# Shaping a nanobody against 8-oxo-dGTP diphosphatase

A tryptophan on one strand of the target met both CDR1 and CDR3 of the starting nanobody, in a site that mixed nonpolar surface with glutamates and arginines. The target was an 8-oxo-dGTP diphosphatase from Bacillaceae. All structures and binding effects described here were computed, not measured.

Target sequence: MQRVTNAIYINQNHVLMIKKPRRNWYSAPGGKMEFGESITQAVIREFQEETGFTLKNPKLSSVFTFVMDQEEEWMLFTYFSEEADGKLLSETPEGKLEWIPINQVLNLPMAKGDKEIIKHAINQPQSVLSGTFYYSKEFELQRQRLDEWLTKEDRV

Starting nanobody: EVQLVESGGGVVQPGGSLRLSCAASGSKFGILIMAWYRQAPGKQRELVALISSRGRTKSADSVKGRFTISRVNAKDTVYLQMNSLRPEDTALYYCYMVEPDLSGPEGYWGQGTLVTVSS

Backbone model:
Amino acid sequence: MQRVTNAIYINQNHVLMIKKPRRNWYSAPGGKMEFGESITQAVIREFQEETGFTLKNPKLSSVFTFVMDQEEEWMLFTYFSEEADGKLLSETPEGKLEWIPINQVLNLPMAKGDKEIIKHAINQPQSVLSGTFYYSKEFELQRQRLDEWLTKEDRV
Amino acid sequence: EVQLVESGGGVVQPGGSLRLSCAASGSKFGILIMAWYRQAPGKQRELVALISSRGRTKSADSVKGRFTISRVNAKDTVYLQMNSLRPEDTALYYCYMVEPDLSGPEGYWGQGTLVTVSS
Repeated sequence: MQRVTNAIYINQNHVLMIKKPRRNWYSAPGGKMEFGESITQAVIREFQEETGFTLKNPKLSSVFTFVMDQEEEWMLFTYFSEEADGKLLSETPEGKLEWIPINQVLNLPMAKGDKEIIKHAINQPQSVLSGTFYYSKEFELQRQRLDEWLTKEDRV
Repeated sequence: EVQLVESGGGVVQPGGSLRLSCAASGSKFGILIMAWYRQAPGKQRELVALISSRGRTKSADSVKGRFTISRVNAKDTVYLQMNSLRPEDTALYYCYMVEPDLSGPEGYWGQGTLVTVSS
């Protein structure tokens, strides 16, 4: 099973995104885990490679399983951070780095599952969201399952 | 970005064999499905064979028993062994691979390698 990581980095009410040239779609910087890495090690390494920034105090925001055509599956671990060191790269092989205002980021063209992930990271960065996204072999989101949970207040 | 490099095409007599290969470079997320498609002159592109990341295979009925798909995950490489070639196998053969992009799955195409089966 493939395991991939990304991070939602916010600075001055802007989210750092990659605009992919193929579809002109946006995604958060990241990549696959390497042999022996923790998910935290992987996200810090991938984010630095893609952006030039070394994340500080990244916090796990969501864990998702992706399923495509009942044949392939992978996991995505998304982190949230508001602190980083380093200097932003001018470009990456993956696409163009852009700062997107928080109030506009969910209006960008992107995979529908990513919108749920980004929304959670921005609005509830102190909790972990989990679920499953189901894609067709034509890359259309067919179904999603967000795990429901109760707050401590709701349980009492 | 993922780039696909195909090789192994050529001219062969009926009944002959060829082995196509395709290697991926620049993968950030790991390759899921690997496949071969072909397009003959005046026809639509069609699936020849595919292999999942877990090694499950499917082949078009027209090539069953003659063509075998395989992969080497350590090299991000897919192969198509083509035996008992027929004139109707003449086509441009395309490598196709899927990567789990952060924006969902993403598919990539090679430029194609020509296979000509003629006497």

Numbering is sequential along each chain, not by an antibody scheme. Each variant was built on the best design so far and compared with it.

## CDR2 and the surface around target W74

The S53G+V98N variant lost heavily to the starting design on predicted affinity. Binder S53 in CDR2 had hydrogen-bonded to target E72, while V98 in CDR3 had rested against target M68 and F139. The variant could not be placed reliably on the target. Removing a hydroxyl or putting an amide on nonpolar surface could each have been costly, but their effects were not separated.

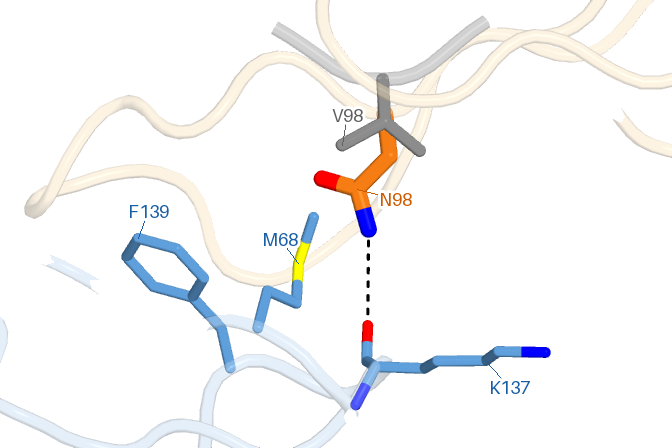
V98N is shown near target M68, K137 and F139, with the old side chain gray, the new one orange and target residues blue. The close-ups each come from a single predicted structure, whose polar contacts are dashed; the discussion ignores those that don't recur across predictions.

P105V was expected to leave the complex about as stable as before. The CDR3 proline had touched target M68, W74, Y135 and F139, whereas valine kept only W74 and F139. Another small nonpolar residue apparently sufficed here, and the change was not kept.

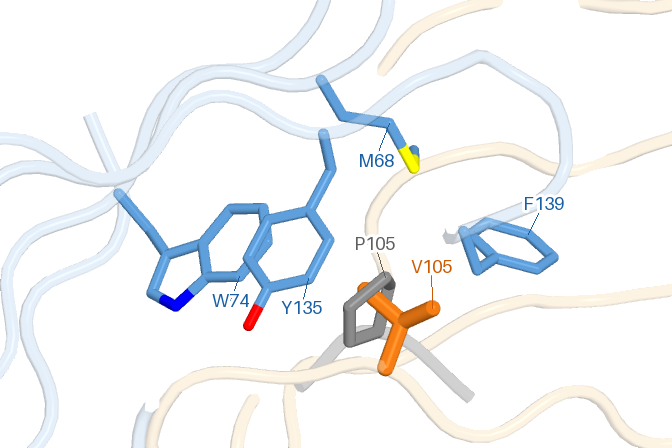
P105V is shown with target M68, W74, Y135 and F139.

Predicted affinity for L102V was essentially unaltered. Leucine in CDR3 had lain against target N6 and G30, and valine met N6 and V4 instead. The exchange of neighbors seemed an even one, and leucine stayed.

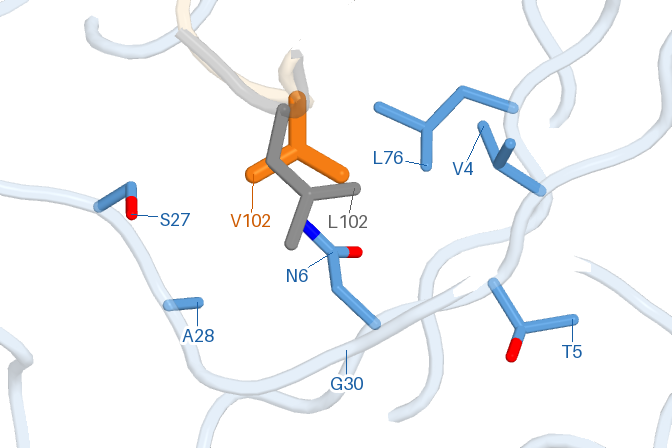
L102V is shown near target V4, N6 and G30.

L32A left the nanobody a far weaker predicted binder. This CDR1 leucine had leaned on target E72 and W74, and no dependable binding arrangement emerged without it. Alanine's methyl group was probably too short to cover that surface.

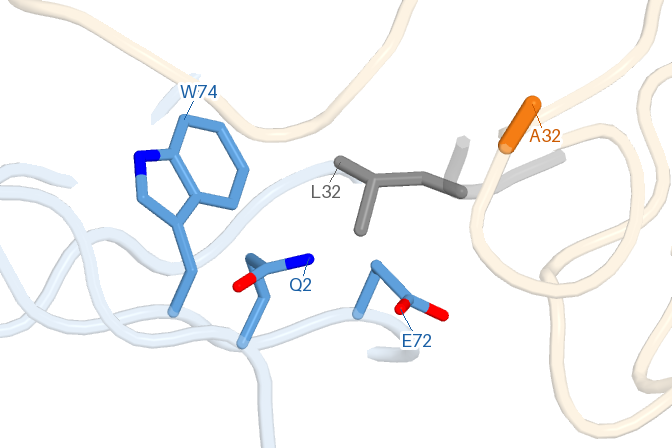
L32A is shown with target Q2, E72 and W74.

With P105L, the nanobody was modelled as a tighter binder than the best design so far. Leucine met the same target residues as proline: M68, W74, Y135 and F139. The partners alone did not explain the gain, though a longer, more flexible side chain may have fitted this largely aromatic patch better than proline or valine. P105L was carried forward.

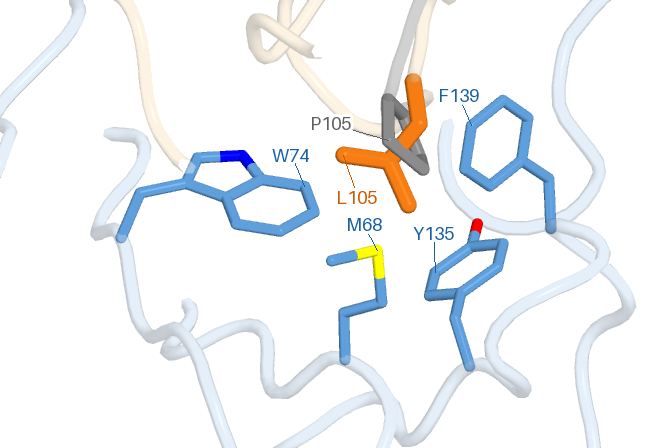
P105L is shown among target M68, W74, Y135 and F139.

## CDR2 and CDR3 beside charged target residues

Against the best design so far, R56N+E106D roughly tied on predicted affinity. Binder R56 in CDR2 had by then only grazed target E71, and asparagine formed a hydrogen bond to it. In CDR3, aspartate preserved glutamate's salt bridges to target R22 and R23. Both replacements appeared compatible with their charged partners, but neither was kept.

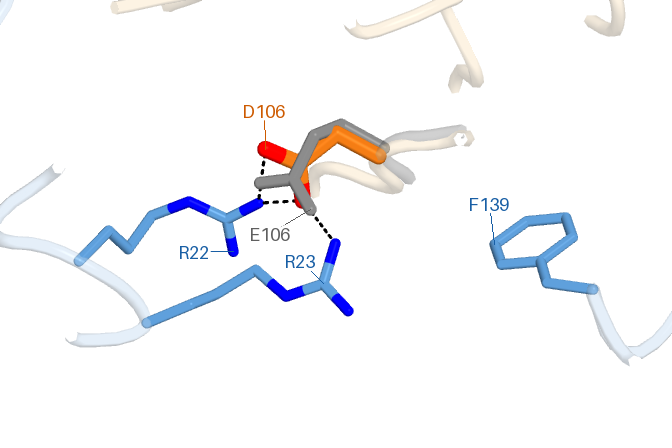
E106D is shown with target R22, R23 and F139.

S52T+G104S was expected to strengthen the complex. Binder residue 52 only brushed target E71 and E72, before and after. Serine at 104 extended glycine's faint contacts with target W74 and A111 to R23, W25 and Y135. Elsewhere, binder D101 gained a salt bridge to target R23, and binder E106 settled against target R22. Replacing a flexible glycine may have steadied CDR3, although neither change could be credited alone. Both were carried forward.

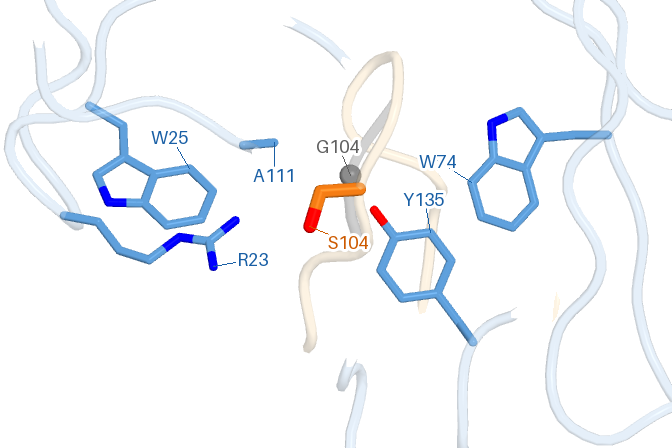
G104S is shown with target R23, W25, W74, A111 and Y135.

## CDR1 and CDR3 along the target's strands

Predicted affinity for L32V was severely compromised. Leucine had reached both E72 and W74 of the target, but valine reached only E72. Binder K28 also lost its backbone hydrogen bond to target K32. Together with the alanine result, this suggested that binder position 32 needed enough length to meet the tryptophan.

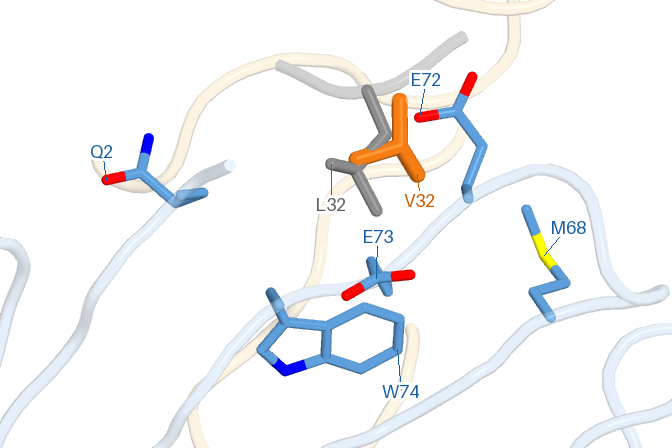
L32V is shown near target M68, E72 and W74.

P100W made the nanobody a much weaker binder in the prediction. The CDR3 proline had sat against target W74, and tryptophan added target F66, M68 and F139. However, the nanobody shifted, and its I33 lost contact with target M68 and E72. The bulky ring may have won its new contacts by displacing the rest of the interface.

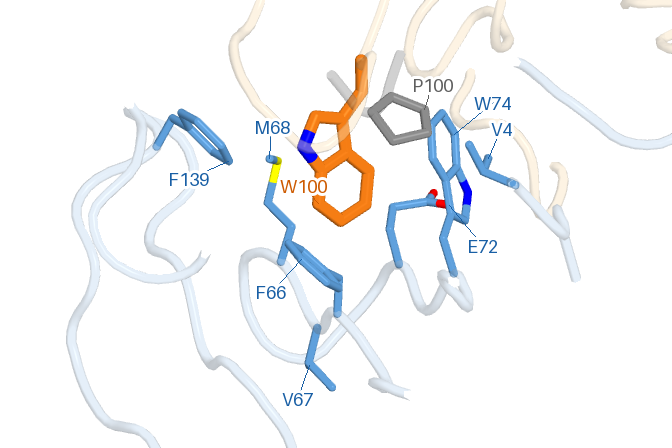
P100W is shown near target F66, M68, W74 and F139.

With K28Y+I33L, computed binding was looser than in the best design so far. Binder K28 had formed salt bridges with target E46 and E50 and a backbone hydrogen bond with target K32, whereas tyrosine found no lasting partner. Leucine at binder position 33 kept target M68 but lost E72. Removing a positive charge from an acidic patch was a plausible cause, though the pairing left this unproven.

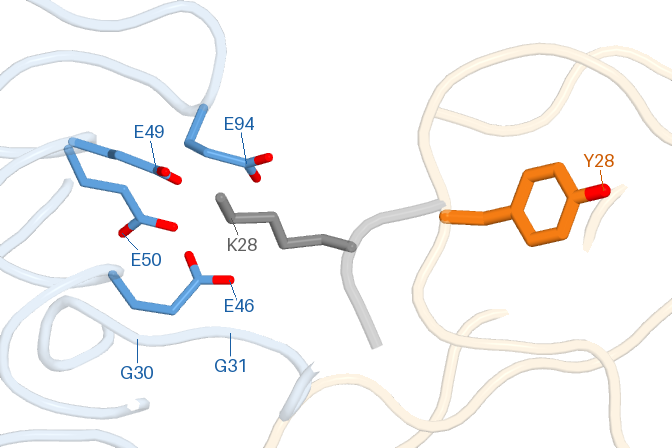
K28Y is shown near target E46, E49, E50 and E94.

The S104G+L105P variant lost to the best design so far by a wide margin on predicted affinity. It restored the original CDR3 while retaining T52. Proline kept leucine's nonpolar partners but lacked its backbone hydrogen bond to target R23, and glycine, like serine, made only glancing contacts. Binder L102 also lost its backbone hydrogen bond to target W74 and its contact with L76. The serine and leucine together thus seemed to support the surrounding loop.

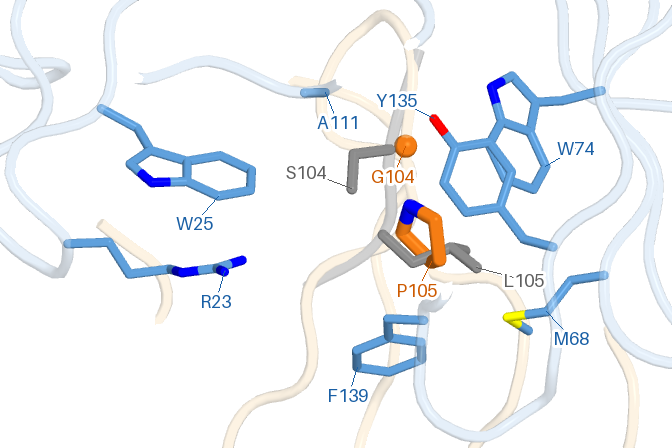
S104G+L105P is shown near target R23, M68, W74, Y135 and F139.

L102W was expected to weaken the complex. Tryptophan retained leucine's contacts with target N6 and L76 and the backbone hydrogen bond to W74, and it added target S27. These contacts did not account for the loss. Since valine had been tolerated earlier, the ring may simply have been too large.

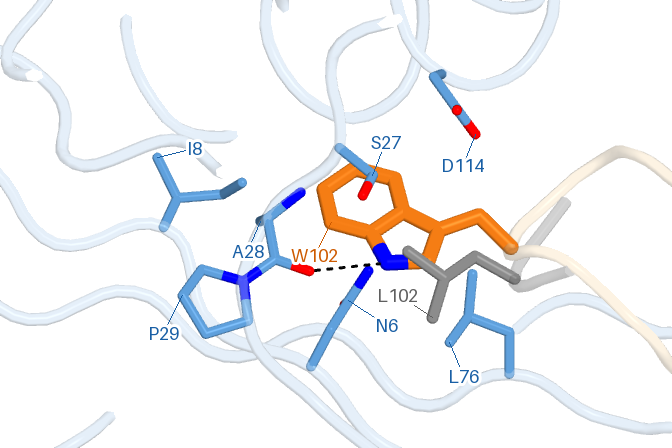
L102W is shown near target N6, S27 and L76.

## CDR1 beside target Q2 and K32

Predicted affinity for G30D was improved. The binder's glycine had scarcely reached target Q2 and K32. Aspartate formed a salt bridge with that lysine, lay against Q2 and made a backbone hydrogen bond to it. Nearby, binder K28 gave up its backbone bond to target K32 while gaining a hydrogen bond to the backbone of target G30 and a salt bridge to E94. The new charge pairing probably contributed, and G30D was carried forward.

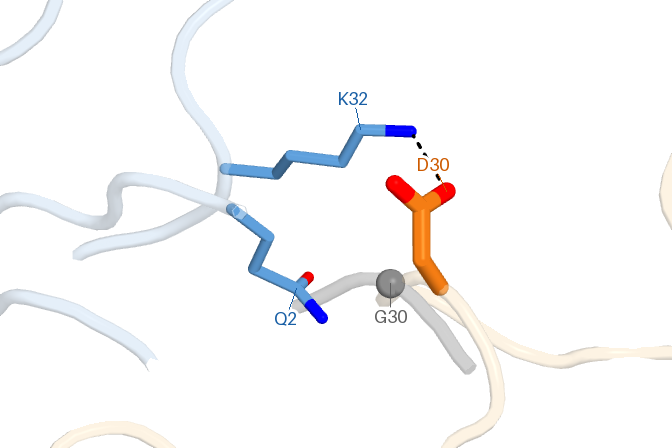
G30D is shown with target Q2 and K32.

## The polar side chains of CDR3

E106D, now on its own, left the nanobody an about equally good predicted binder. Glutamate had bridged to target R22 and R23, while the shorter aspartate held only R22. As in the earlier paired variant, the length of the acid seemed to matter little. Glutamate stayed.

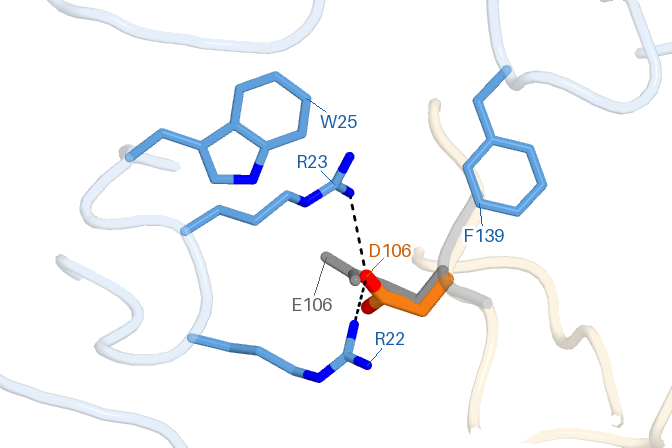
E106D is shown with target R22, R23, W25 and F139.

With S104T, modelled binding was about as tight as in the best design so far. Serine had rested on target W25, and threonine rested on target A111 instead. There appeared to be room for the extra methyl group but no reward for it, so serine remained.

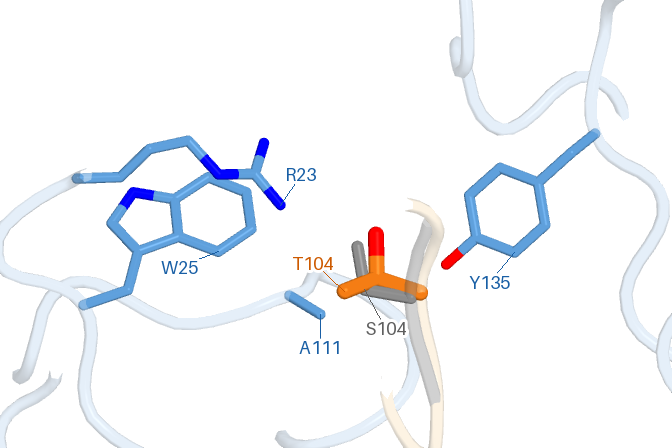
S104T is shown with target R23, W25, A111 and Y135.

Against the best design so far, S103G came out about even on predicted affinity. Serine had touched target F66 and made hydrogen bonds to D114 and, through the backbone, Y135. Glycine only skimmed these residues, while binder L102 gained contact with target G31. Interface hydrogen bonds often just replace bonds to water, which may explain the small effect. The change was not kept.

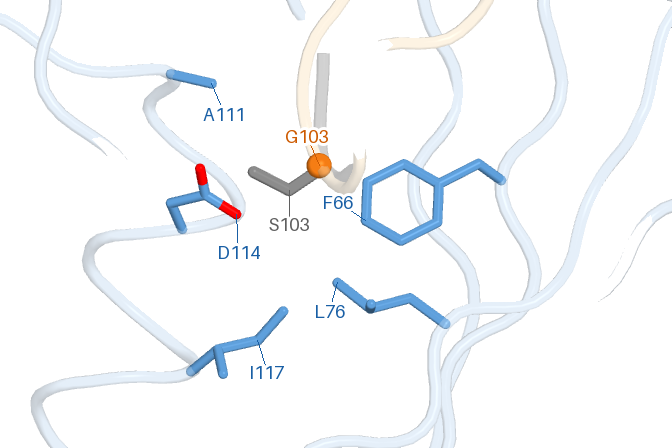
S103G is shown near target F66, L76, A111 and D114.

## CDR1 beside target E72 and W74

L32Y was expected to weaken the complex greatly. Tyrosine kept leucine's contacts with target E72 and W74 and added hydrogen bonds to target Q2 and the E73 backbone, while binder V98 lost touch with target M68. The contacts did not explain so large a drop. With alanine and valine also disfavored, the position seemed to demand leucine's particular size and shape.

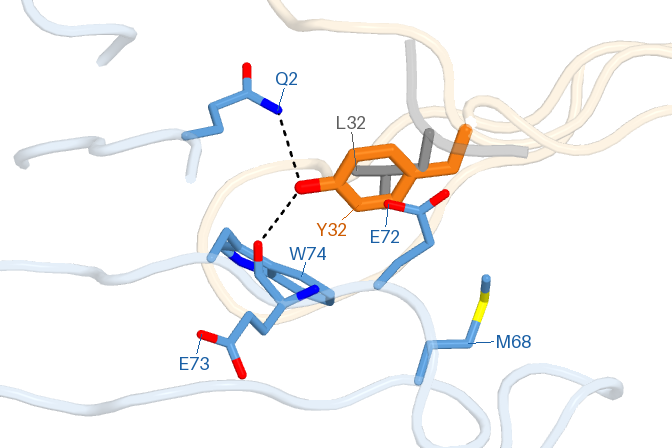
L32Y is shown near target Q2, E72, E73 and W74.

## The whole interface

The best design overall carried G30D+S52T+G104S+P105L. It was predicted to bind far better than the starting nanobody, and its interface was modelled with confidence.

Final nanobody: EVQLVESGGGVVQPGGSLRLSCAASGSKFDILIMAWYRQAPGKQRELVALITSRGRTKSADSVKGRFTISRVNAKDTVYLQMNSLRPEDTALYYCYMVEPDLSSLEGYWGQGTLVTVSS

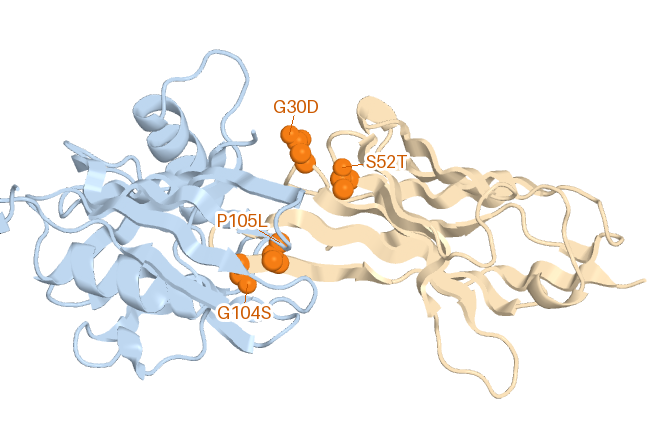
The final complex is shown with the target pale blue, the binder pale orange and the side chains that differ from the start as orange spheres.

The predictions favored a binder that covered target W74 and its neighbors with well-fitted aliphatic side chains, especially leucine at binder positions 32 and 105. Around them, they favored complementary charges: binder D30 facing target K32, binder K28 among the target's glutamates, and either acid at 106 beside target R22. Binder T52 and S104 were favored as a pair, and the case for keeping K28, I33, S53 and V98 likewise rested on paired changes.

Modest changes were tolerated at binder positions 56, 102, 103 and 104. The predictions argued against shrinking L32 or making it aromatic, placing tryptophan at 100 or 102, and returning 104 and 105 to glycine and proline. Large aromatic replacements were disfavored wherever they were tried, even when they added contacts.